Antibody side chains at a DUF6894 protein surface

The site on this target, a DUF6894 domain-containing protein, mixes glutamates and lysines with leucines and isoleucines. Covering nonpolar groups is generally favorable, but stripping water from the charges beside them is costly, and a binder must balance the two.

Target sequence: MPRFFFHIRTRDGQLLKDPEGQECANLQVVEDDAMASAKEILAEGLLAGKPLLTGNSFEIFDERDVLVLEFPFSRAAEKPGARP

Starting antibody Fv: VH: EVQLVQSGAEVKKPGESLKISCKGSGYHYYARALGWVRQMPGKGLEWMGIIAHLDDDTRYSPSFQGQVTISADKSITTAYLQWSSLKASDTAMYYCARIPLLLGDAPDYWGQGTLVTVSS VL: DIVMTQTPLSSPVTLGQPASISCRSSQSLVDDDGETVLSWLQQRPGQPPRLLIYKVSNRASGVPDRFSGSGAGTDFTLKISRVEAEDVGVYYCMQILKMTFTFGGGTKVEIK

In silico complex, binder last:
């Protein structure tokens, strides 16, 4: 199964490398995983008092070091989700 | 597979420093928090604190604030629990646990534990 | 601090019989999203804890359906419908309201 590396580009331009990577069957699974993971990061950041993490993004690379998906965390933001 | 592998058992004297580790693998390290739990011999579980891996933000239980330092080295997906000066009352089993915030903040995977013995 | 009080402290049970463990919190465990953040852990002898139940009644992956959780407000219950030998251990309730984590004192389940 192909492996993809979910690096994080921070708002200030730093690249936080994913040293392990994740096995994903295809790019749809990669995008679904990026959405789920970004939601977790945003939830964690809110509890830690860092609400500006929406300025970060995933830069996702395959095993050949080719960028296959760029996923801005703002796509995972759920500001209306505070409403029932 | 998700794994949390802790450093080995420690035997120390009062006043010595110590840093124990918890290496996570098999998941998006930045997308999960990690917590530390103390279990004194024959006693229940005590929450010590939590670290958010993206910015190394930490939150301590009031009972442990100022008593320990929680940190991480994200390049090797490893969290640390550190004492500057051990006491005999620090003798306990220490667990790390992964916390998926969207799963109701329940610690879903646990390390095997690190036994710390502090005796003179 | 939220205090979590478990009863009983020890629950000796005959194999195949039910067990019931109570947990009471000193205040409501409902978070800002309306979710009740009460979980149950199992610690078998000589092993680390393991998650059984989250958000009152949801079984974690791989947890047998003989384990069930219920409750509302400040009163919660873990039930084991038919106790098996591998169920021996200590059970903890815990709360995670606003990243303020506390554990109950634990309930030891053992075979009599």
């Amino acid at each position: 199964m192909p492996r993809f590396f979910f690096h994080i580009r921070t708002r200030d331009g730093q690249l936080l490398k994913d040293p392990e990577g994740q096995e994903c069957a295809n790019l749809q699974v990669v995008e679904d995983d990026a959405m789920a993971s970004a939601k977790e990061i945003l939830a964690e950041g809110l509890l830690a008092g860092k609400p500006l993490l929406t300025g970060n993004s995933f830069e996702i690379f395959d095993e050949r070091d080719v960028l296959v998906l760029e996923f801005p965390f703002s796509r995972a933001a759920e500001k209306p989700g505070a409403r029932p | 597979e998700v794994q949390l592998v802790q450093s080995g058992a420690e035997v120390k004297k009062p006043g010595e420093s110590l840093k124990i580790s918890c290496k996570g693998s098999g998941y998006h390290y930045y997308a999960r928090a990690l917590g530390w739990v103390r279990q004194m011999p024959g006693k229940g579980l005590e929450w010590m604190g939590i670290i958010a891996h993206l910015d190394d933000d930490t939150r301590y239980s009031p009972s442990f604030q100022g008593q320990v330092t929680i940190s991480a080295d994200k390049s090797i997906t490893t969290a640390y629990l550190q004492w500057s000066s051990l006491k005999a009352s620090d003798t306990a089993m220490y667990y790390c646990a992964r916390i998926p915030l969207l799963l109701g903040d329940a610690p879903d995977y646990w390390g095997q534990g690190t036994l710390v013995t502090v005796s003179s | 601090d939220i205090v979590m009080t478990q009863t009983p402290l020890s629950s000796p049970v005959t194999l195949g019989q039910p067990a019931s463990i109570s947990c009471r919190s000193s205040q409501s465990l409902v978070d800002d999203d309306g979710e009740t953040v009460l979980s149950w852990l199992q610690q078998r002898p000589g092993q680390p804890p393991r998650l059984l139940i989250y958000k009152v009644s949801n079984r974690a992956s791989g947890v047998p359906d003989r384990f069930s959780g219920s409750g509302a407000g400040t009163d919660f219950t873990l039930k084991i419908s038919r106790v098996e030998a591998e169920d021996v251990g200590v059970y903890y309730c815990m709360q995670i309201l606003k990243m303020t984590f506390t554990f109950g004192g634990g309930t030891k389940v053992e075979i009599k």

All structures and binding outcomes here are computed predictions, and none comes from an experiment. Numbering is sequential along each chain, and antibody residues are marked heavy or light. Each variant is made from and compared with the reference, the best design so far.

The first variant combines heavy His28Ser and Arg32Trp. Predicted affinity decreases. In the reference, the histidine lies against target Phe6 and Gln22 and hydrogen-bonds to Asp33, while the arginine rests on target Glu40. Serine may be too small or tryptophan too bulky, but the variant cannot be placed reliably, so its contacts are unknown.

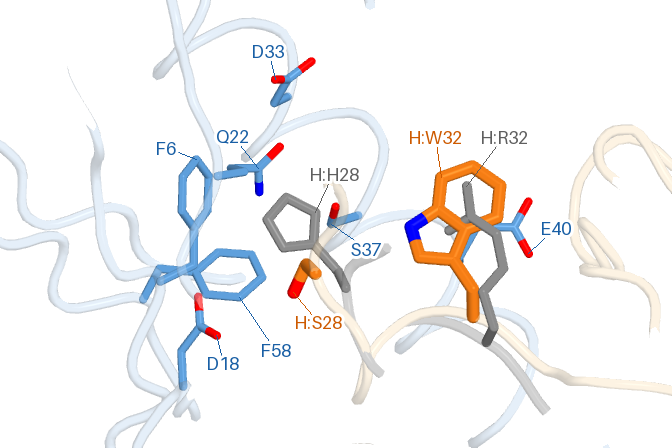
Heavy His28Ser and Arg32Trp near target Phe6, Asp33 and Glu40, with old side chains gray, new ones orange and target residues blue. Each close-up shows one of several predicted models, with close polar atoms joined by dashes; the text counts only contacts that most of the models share.

With heavy Ala31Tyr, Leu54Pro and Asp55Trp plus light Met99Trp, the antibody underperforms in silico. The original residues touch target Ser37 and Ile41, Leu53, Lys50, and Leu47, respectively. No dependable structure emerges, so crowding by the new aromatic rings is only a possibility.

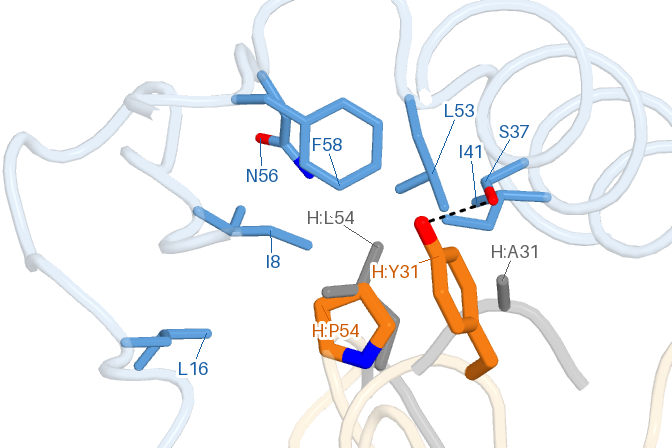
Heavy Ala31Tyr and Leu54Pro near target Ser37, Ile41 and Leu53.

Heavy Gly26Arg and Arg59Tyr make binding less likely, by the model. The glycine backbone originally hydrogen-bonds to target Glu20, and the arginine to the backbone of target Leu47. Either bond could be disturbed, though the new geometry is uncertain.

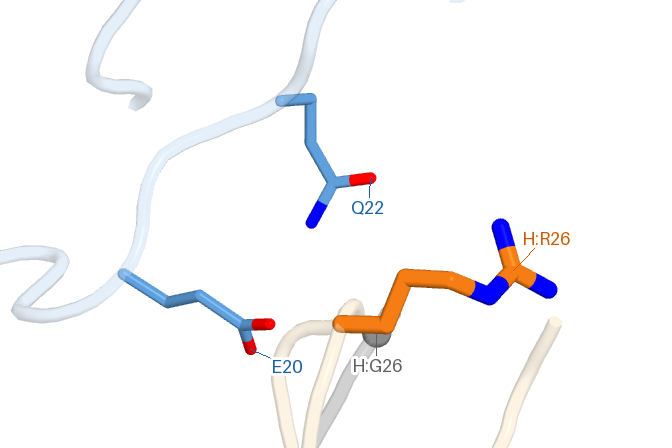
Heavy Gly26Arg, overlaid on the reference pose, near target Glu20 and Gln22.

Heavy Tyr30Ile, Pro100Ser and Leu102Asp with light Met99Phe leave predicted affinity about level, and the reference stays. Isoleucine keeps target Ile8 but loses Leu16, and serine, like proline, only grazes target Glu40. Aspartate gives up leucine's packing and brings negative charge near that glutamate, yet preserves the backbone hydrogen bond to it. Phenylalanine trades target Leu47 for Glu44 and Ala48, perhaps compensating.

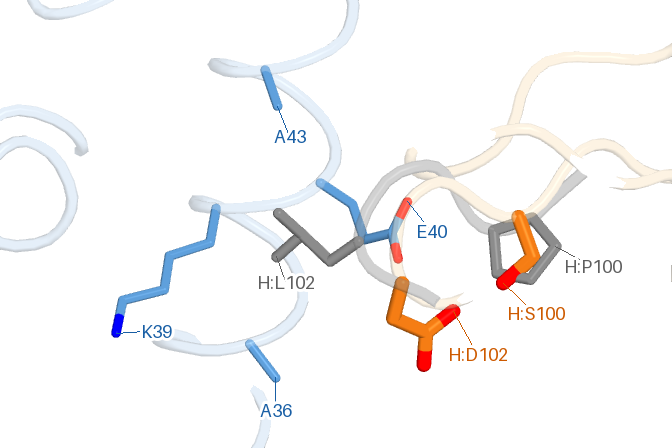
Heavy Leu102Asp and Pro100Ser near target Lys39 and Glu40.

Next come heavy Leu54His, Asp55Lys, Asp57Lys and Leu102Tyr, and predicted affinity is lower. Both aspartates originally meet target Lys50, heavy Asp57 through a salt bridge, so lysines plausibly bring repulsion. The leucines covering target Leu53, Lys39 and Glu40 are replaced too, and no trustworthy structure shows the consequences.

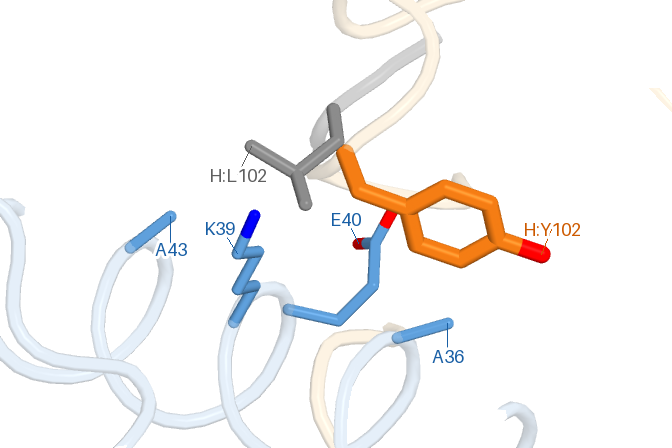
Heavy Leu102Tyr, overlaid on the reference pose, near target Lys39, Glu40 and Ala43.

The variant with heavy His28Ile and Ala52Phe is far superior by the score and becomes the reference. Isoleucine retains target Phe6 and Gln22 without the bond to Asp33. Phenylalanine reaches target Ala48 as well as Glu44, while heavy Asp55 stops touching target Lys50. Better nonpolar coverage may explain the gain, but neither change is tested alone.

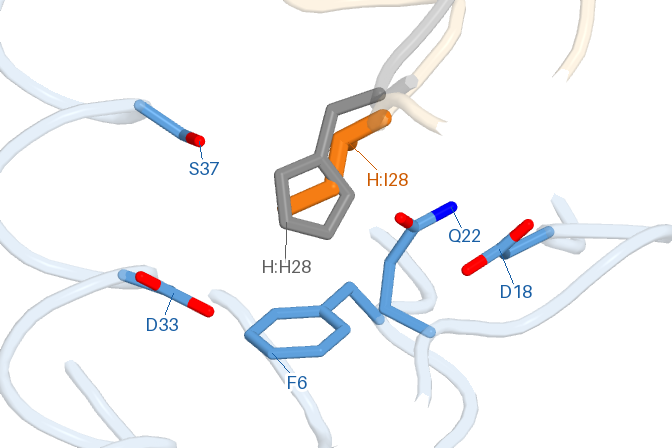
Heavy His28Ile near target Phe6, Gln22 and Asp33.

With heavy Gly26Ser, Ala31Tyr, Arg32Phe and Leu102Ala, predicted affinity decreases sharply. The rings find new partners, tyrosine at target Ile8, Leu53 and Asn56 and phenylalanine at target Ile41 and Glu44, but the antibody sits differently. Serine bonds to the target Phe6 backbone instead of Glu20, and alanine's backbone to target Glu44 instead of Glu40. The added contacts apparently cannot repay the rearrangement.

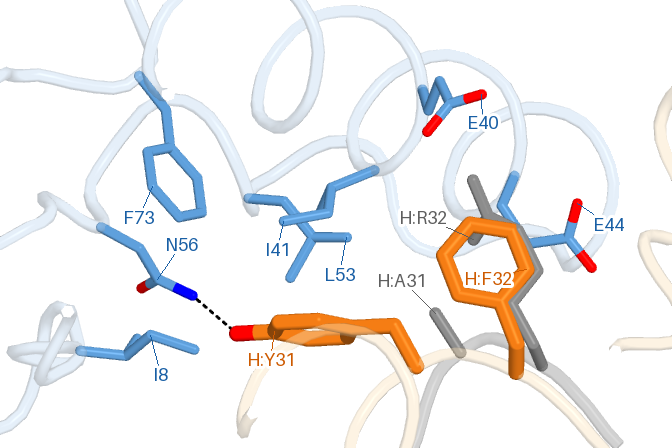
Heavy Ala31Tyr and Arg32Phe near target Glu40, Ile41 and Leu53, with the reference antibody overlaid on the new pose.

Heavy Ile28Asn, Arg59Leu, Pro100Asn and Leu103Trp give an antibody much less likely to bind, by the model. A polar group replaces the isoleucine on target Phe6, and leucine cannot make arginine's hydrogen bond, now to the target Ala48 backbone. The other replaced residues only skim the target. Without a reliable structure, the cause remains uncertain.

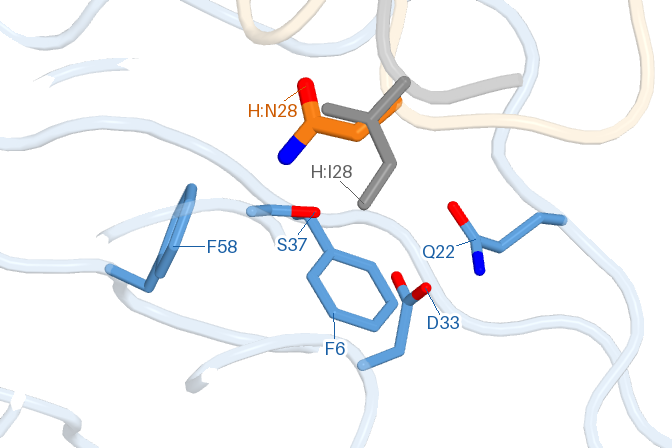
Heavy Ile28Asn near target Phe6 and Gln22.

Combining heavy Ala33Ser, Pro100Ser and Gly104Asn with light Val37Met increases predicted affinity, and all four are carried forward. Heavy Ser100 hydrogen-bonds to target Glu40, which it only grazed in the earlier variant, so its surroundings seem to matter. Heavy Ser33 approaches target Glu44, while the asparagine finds no steady partner. Target Arg83 gains contact with light Met37 and a salt bridge to light Asp31. These additions may outweigh lost contacts with target Lys17 and Ala43.

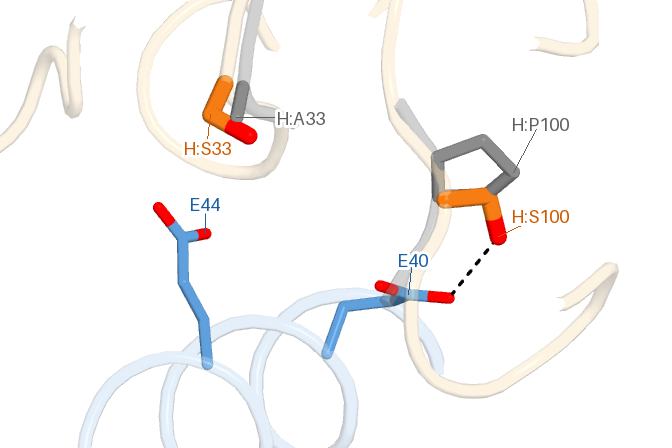
Heavy Pro100Ser and Ala33Ser near target Glu40 and Glu44.

Heavy Tyr30Ile, Leu102Asp and Asp105Glu with light Met37Leu perform about the same in silico and are not kept. Isoleucine adds target Asp18, and the new aspartate loses target Ala43 but keeps the backbone bond to Glu40. The other two changes surrender contacts with target Arg83, including a salt bridge, possibly offset by a new bridge between heavy Arg32 and target Glu40.

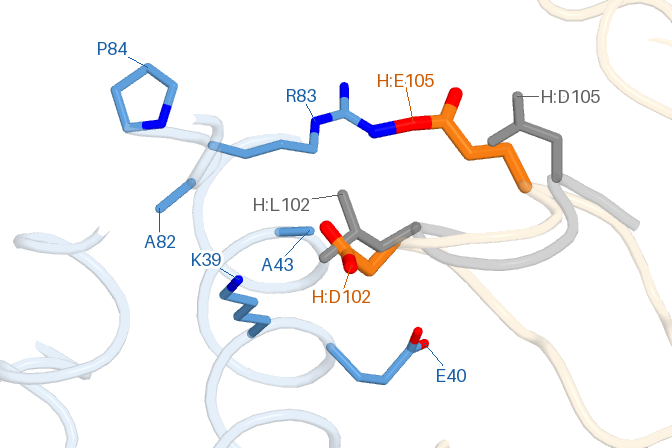
Heavy Leu102Asp and Asp105Glu near target Lys39, Glu40 and Arg83.

The pair heavy Tyr30Phe and Phe52Leu is inferior by the score. The new phenylalanine adds target Lys17 and Asp18, but leucine touches only target Glu44, where the ring also covered Ala48 and Lys50. That shorter reach is a plausible cause.

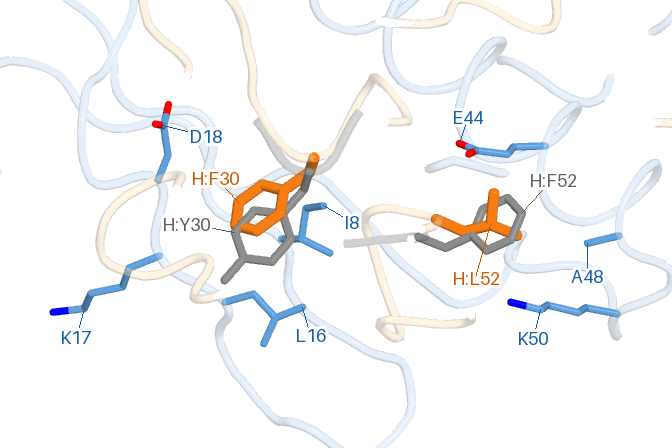
Heavy Tyr30Phe and Phe52Leu near target Leu16, Glu44, Ala48 and Lys50.

With heavy Tyr30Ile and Leu101Phe plus light Asp31Asn and Met99Tyr, predicted affinity is higher, and this variant becomes the reference. Phenylalanine keeps leucine's contacts and adds target Ala43. Tyrosine covers target Leu47 and Ala48 as methionine did, and also hydrogen-bonds to Glu44, a combination that seems suited to this mixed surface. Isoleucine adds target Asp18, while asparagine loses the bridge to target Arg83. The contributions cannot be separated.

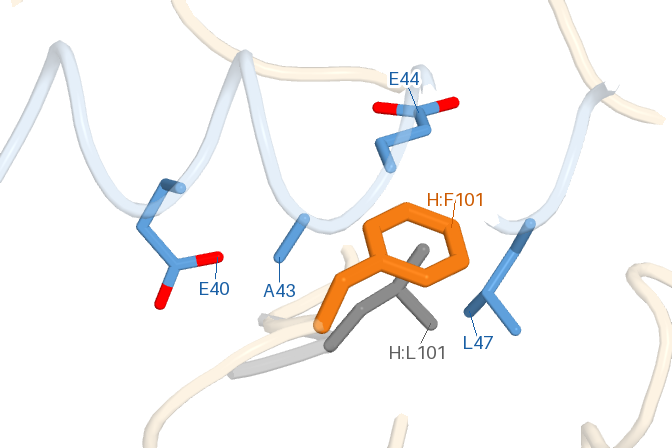
Heavy Leu101Phe near target Ala43, Glu44 and Leu47.

Heavy Phe101Lys and Leu102Arg underperform greatly in silico. Lysine still lies along the target helix, but arginine hardly reaches it, and both backbone bonds to target Glu40 disappear. Positive charge near the glutamates appears a poor substitute for close fit.

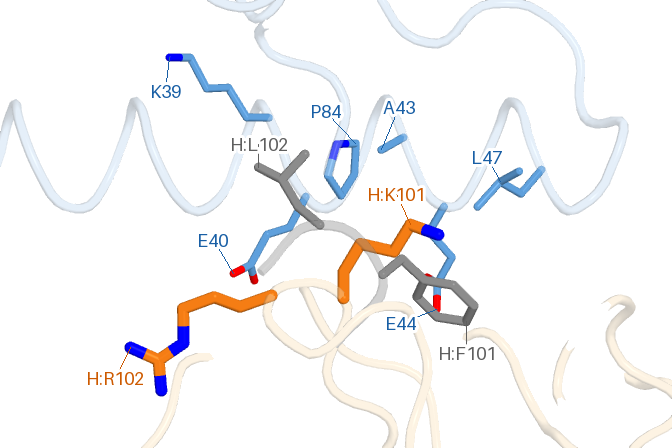
Heavy Phe101Lys and Leu102Arg near target Glu40, Ala43 and Glu44.

After heavy Phe52Leu and Phe101Leu, predicted affinity is much lower. Heavy Leu52 keeps target Glu44 but loses Ile41, Lys50 and Leu53, and heavy Leu101 loses target Ala43 while retaining its backbone bond. Since leucine is also nonpolar, the rings' size and shape probably matter.

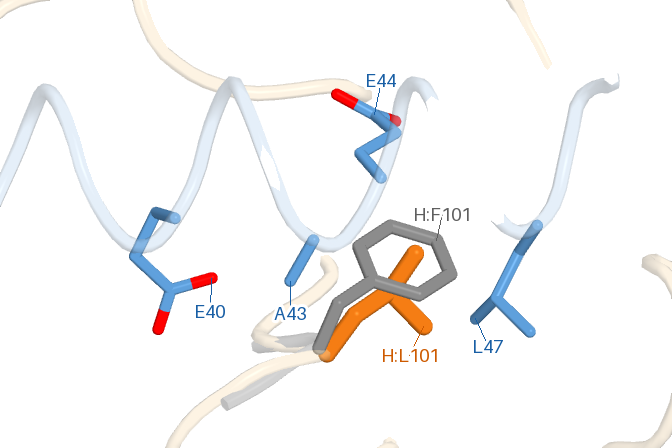
Heavy Phe101Leu near target Ala43, Glu44 and Leu47.

Heavy Phe52Tyr and Asp108Ala with light Lys98Gln and Thr100Pro decrease predicted affinity. Tyrosine gains target Ala48 but leaves Ile41 and Leu53, perhaps because its hydroxyl fits poorly among nonpolar groups. The other positions have little or no target contact before or after, though indirect effects are possible.

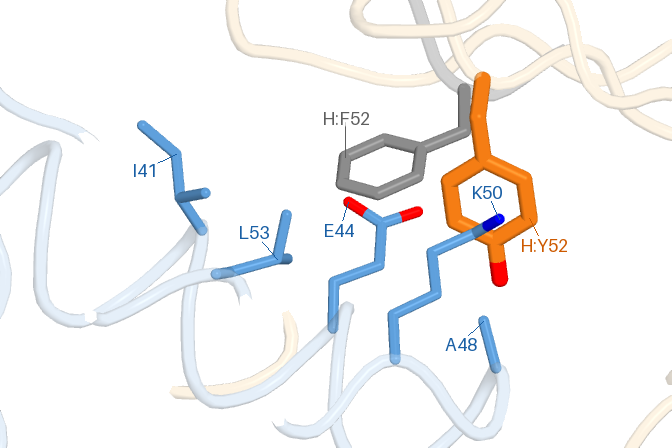
Heavy Phe52Tyr near target Ile41, Ala48 and Leu53.

The best design overall carries heavy His28Ile, Tyr30Ile, Ala33Ser, Ala52Phe, Pro100Ser, Leu101Phe and Gly104Asn, with light Asp31Asn, Val37Met and Met99Tyr. Its predicted affinity is far higher than the starting antibody's, and its interface is modelled with confidence.

Final antibody Fv: VH: EVQLVQSGAEVKKPGESLKISCKGSGYIYIARSLGWVRQMPGKGLEWMGIIFHLDDDTRYSPSFQGQVTISADKSITTAYLQWSSLKASDTAMYYCARISFLLNDAPDYWGQGTLVTVSS VL: DIVMTQTPLSSPVTLGQPASISCRSSQSLVNDDGETMLSWLQQRPGQPPRLLIYKVSNRASGVPDRFSGSGAGTDFTLKISRVEAEDVGVYYCMQILKYTFTFGGGTKVEIK

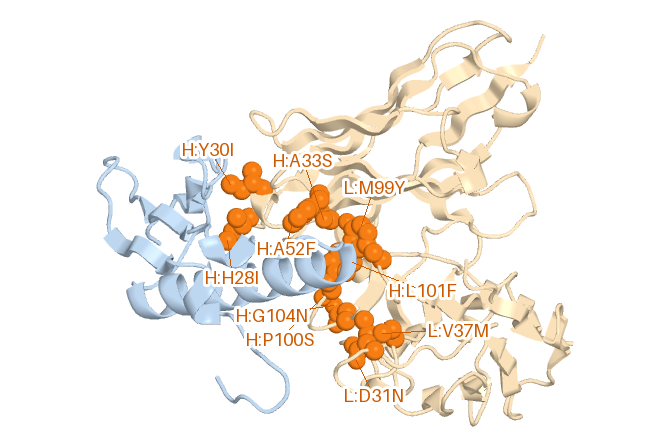
The final complex, with the target pale blue, the antibody pale orange and side chains that differ from the start as orange spheres.

The predictions favor aromatic rings on and beside the target helix: phenylalanine at heavy 52 against target Ile41, Glu44 and Leu53, and phenylalanine at heavy 101 with tyrosine at light 99 over target Glu44 and Leu47. Isoleucine at heavy 28 suits target Phe6, and nonpolar side chains at heavy 30 and 54 cover target Ile8. These preferences are inferred from changes made in groups.

The favored design also gives the target's charges partners. Target Glu40 takes hydrogen bonds from heavy Ser100 and the backbone at heavy 101 and 102, target Glu44 from heavy Ser33 and light Tyr99, and target Lys50 pairs with heavy Asp55 and Asp57. The predictions argue against combinations that reverse those aspartates' charge, put basic residues at heavy 101 and 102, place large rings at heavy 31 and 32, or exchange heavy Phe52 for leucine or tyrosine.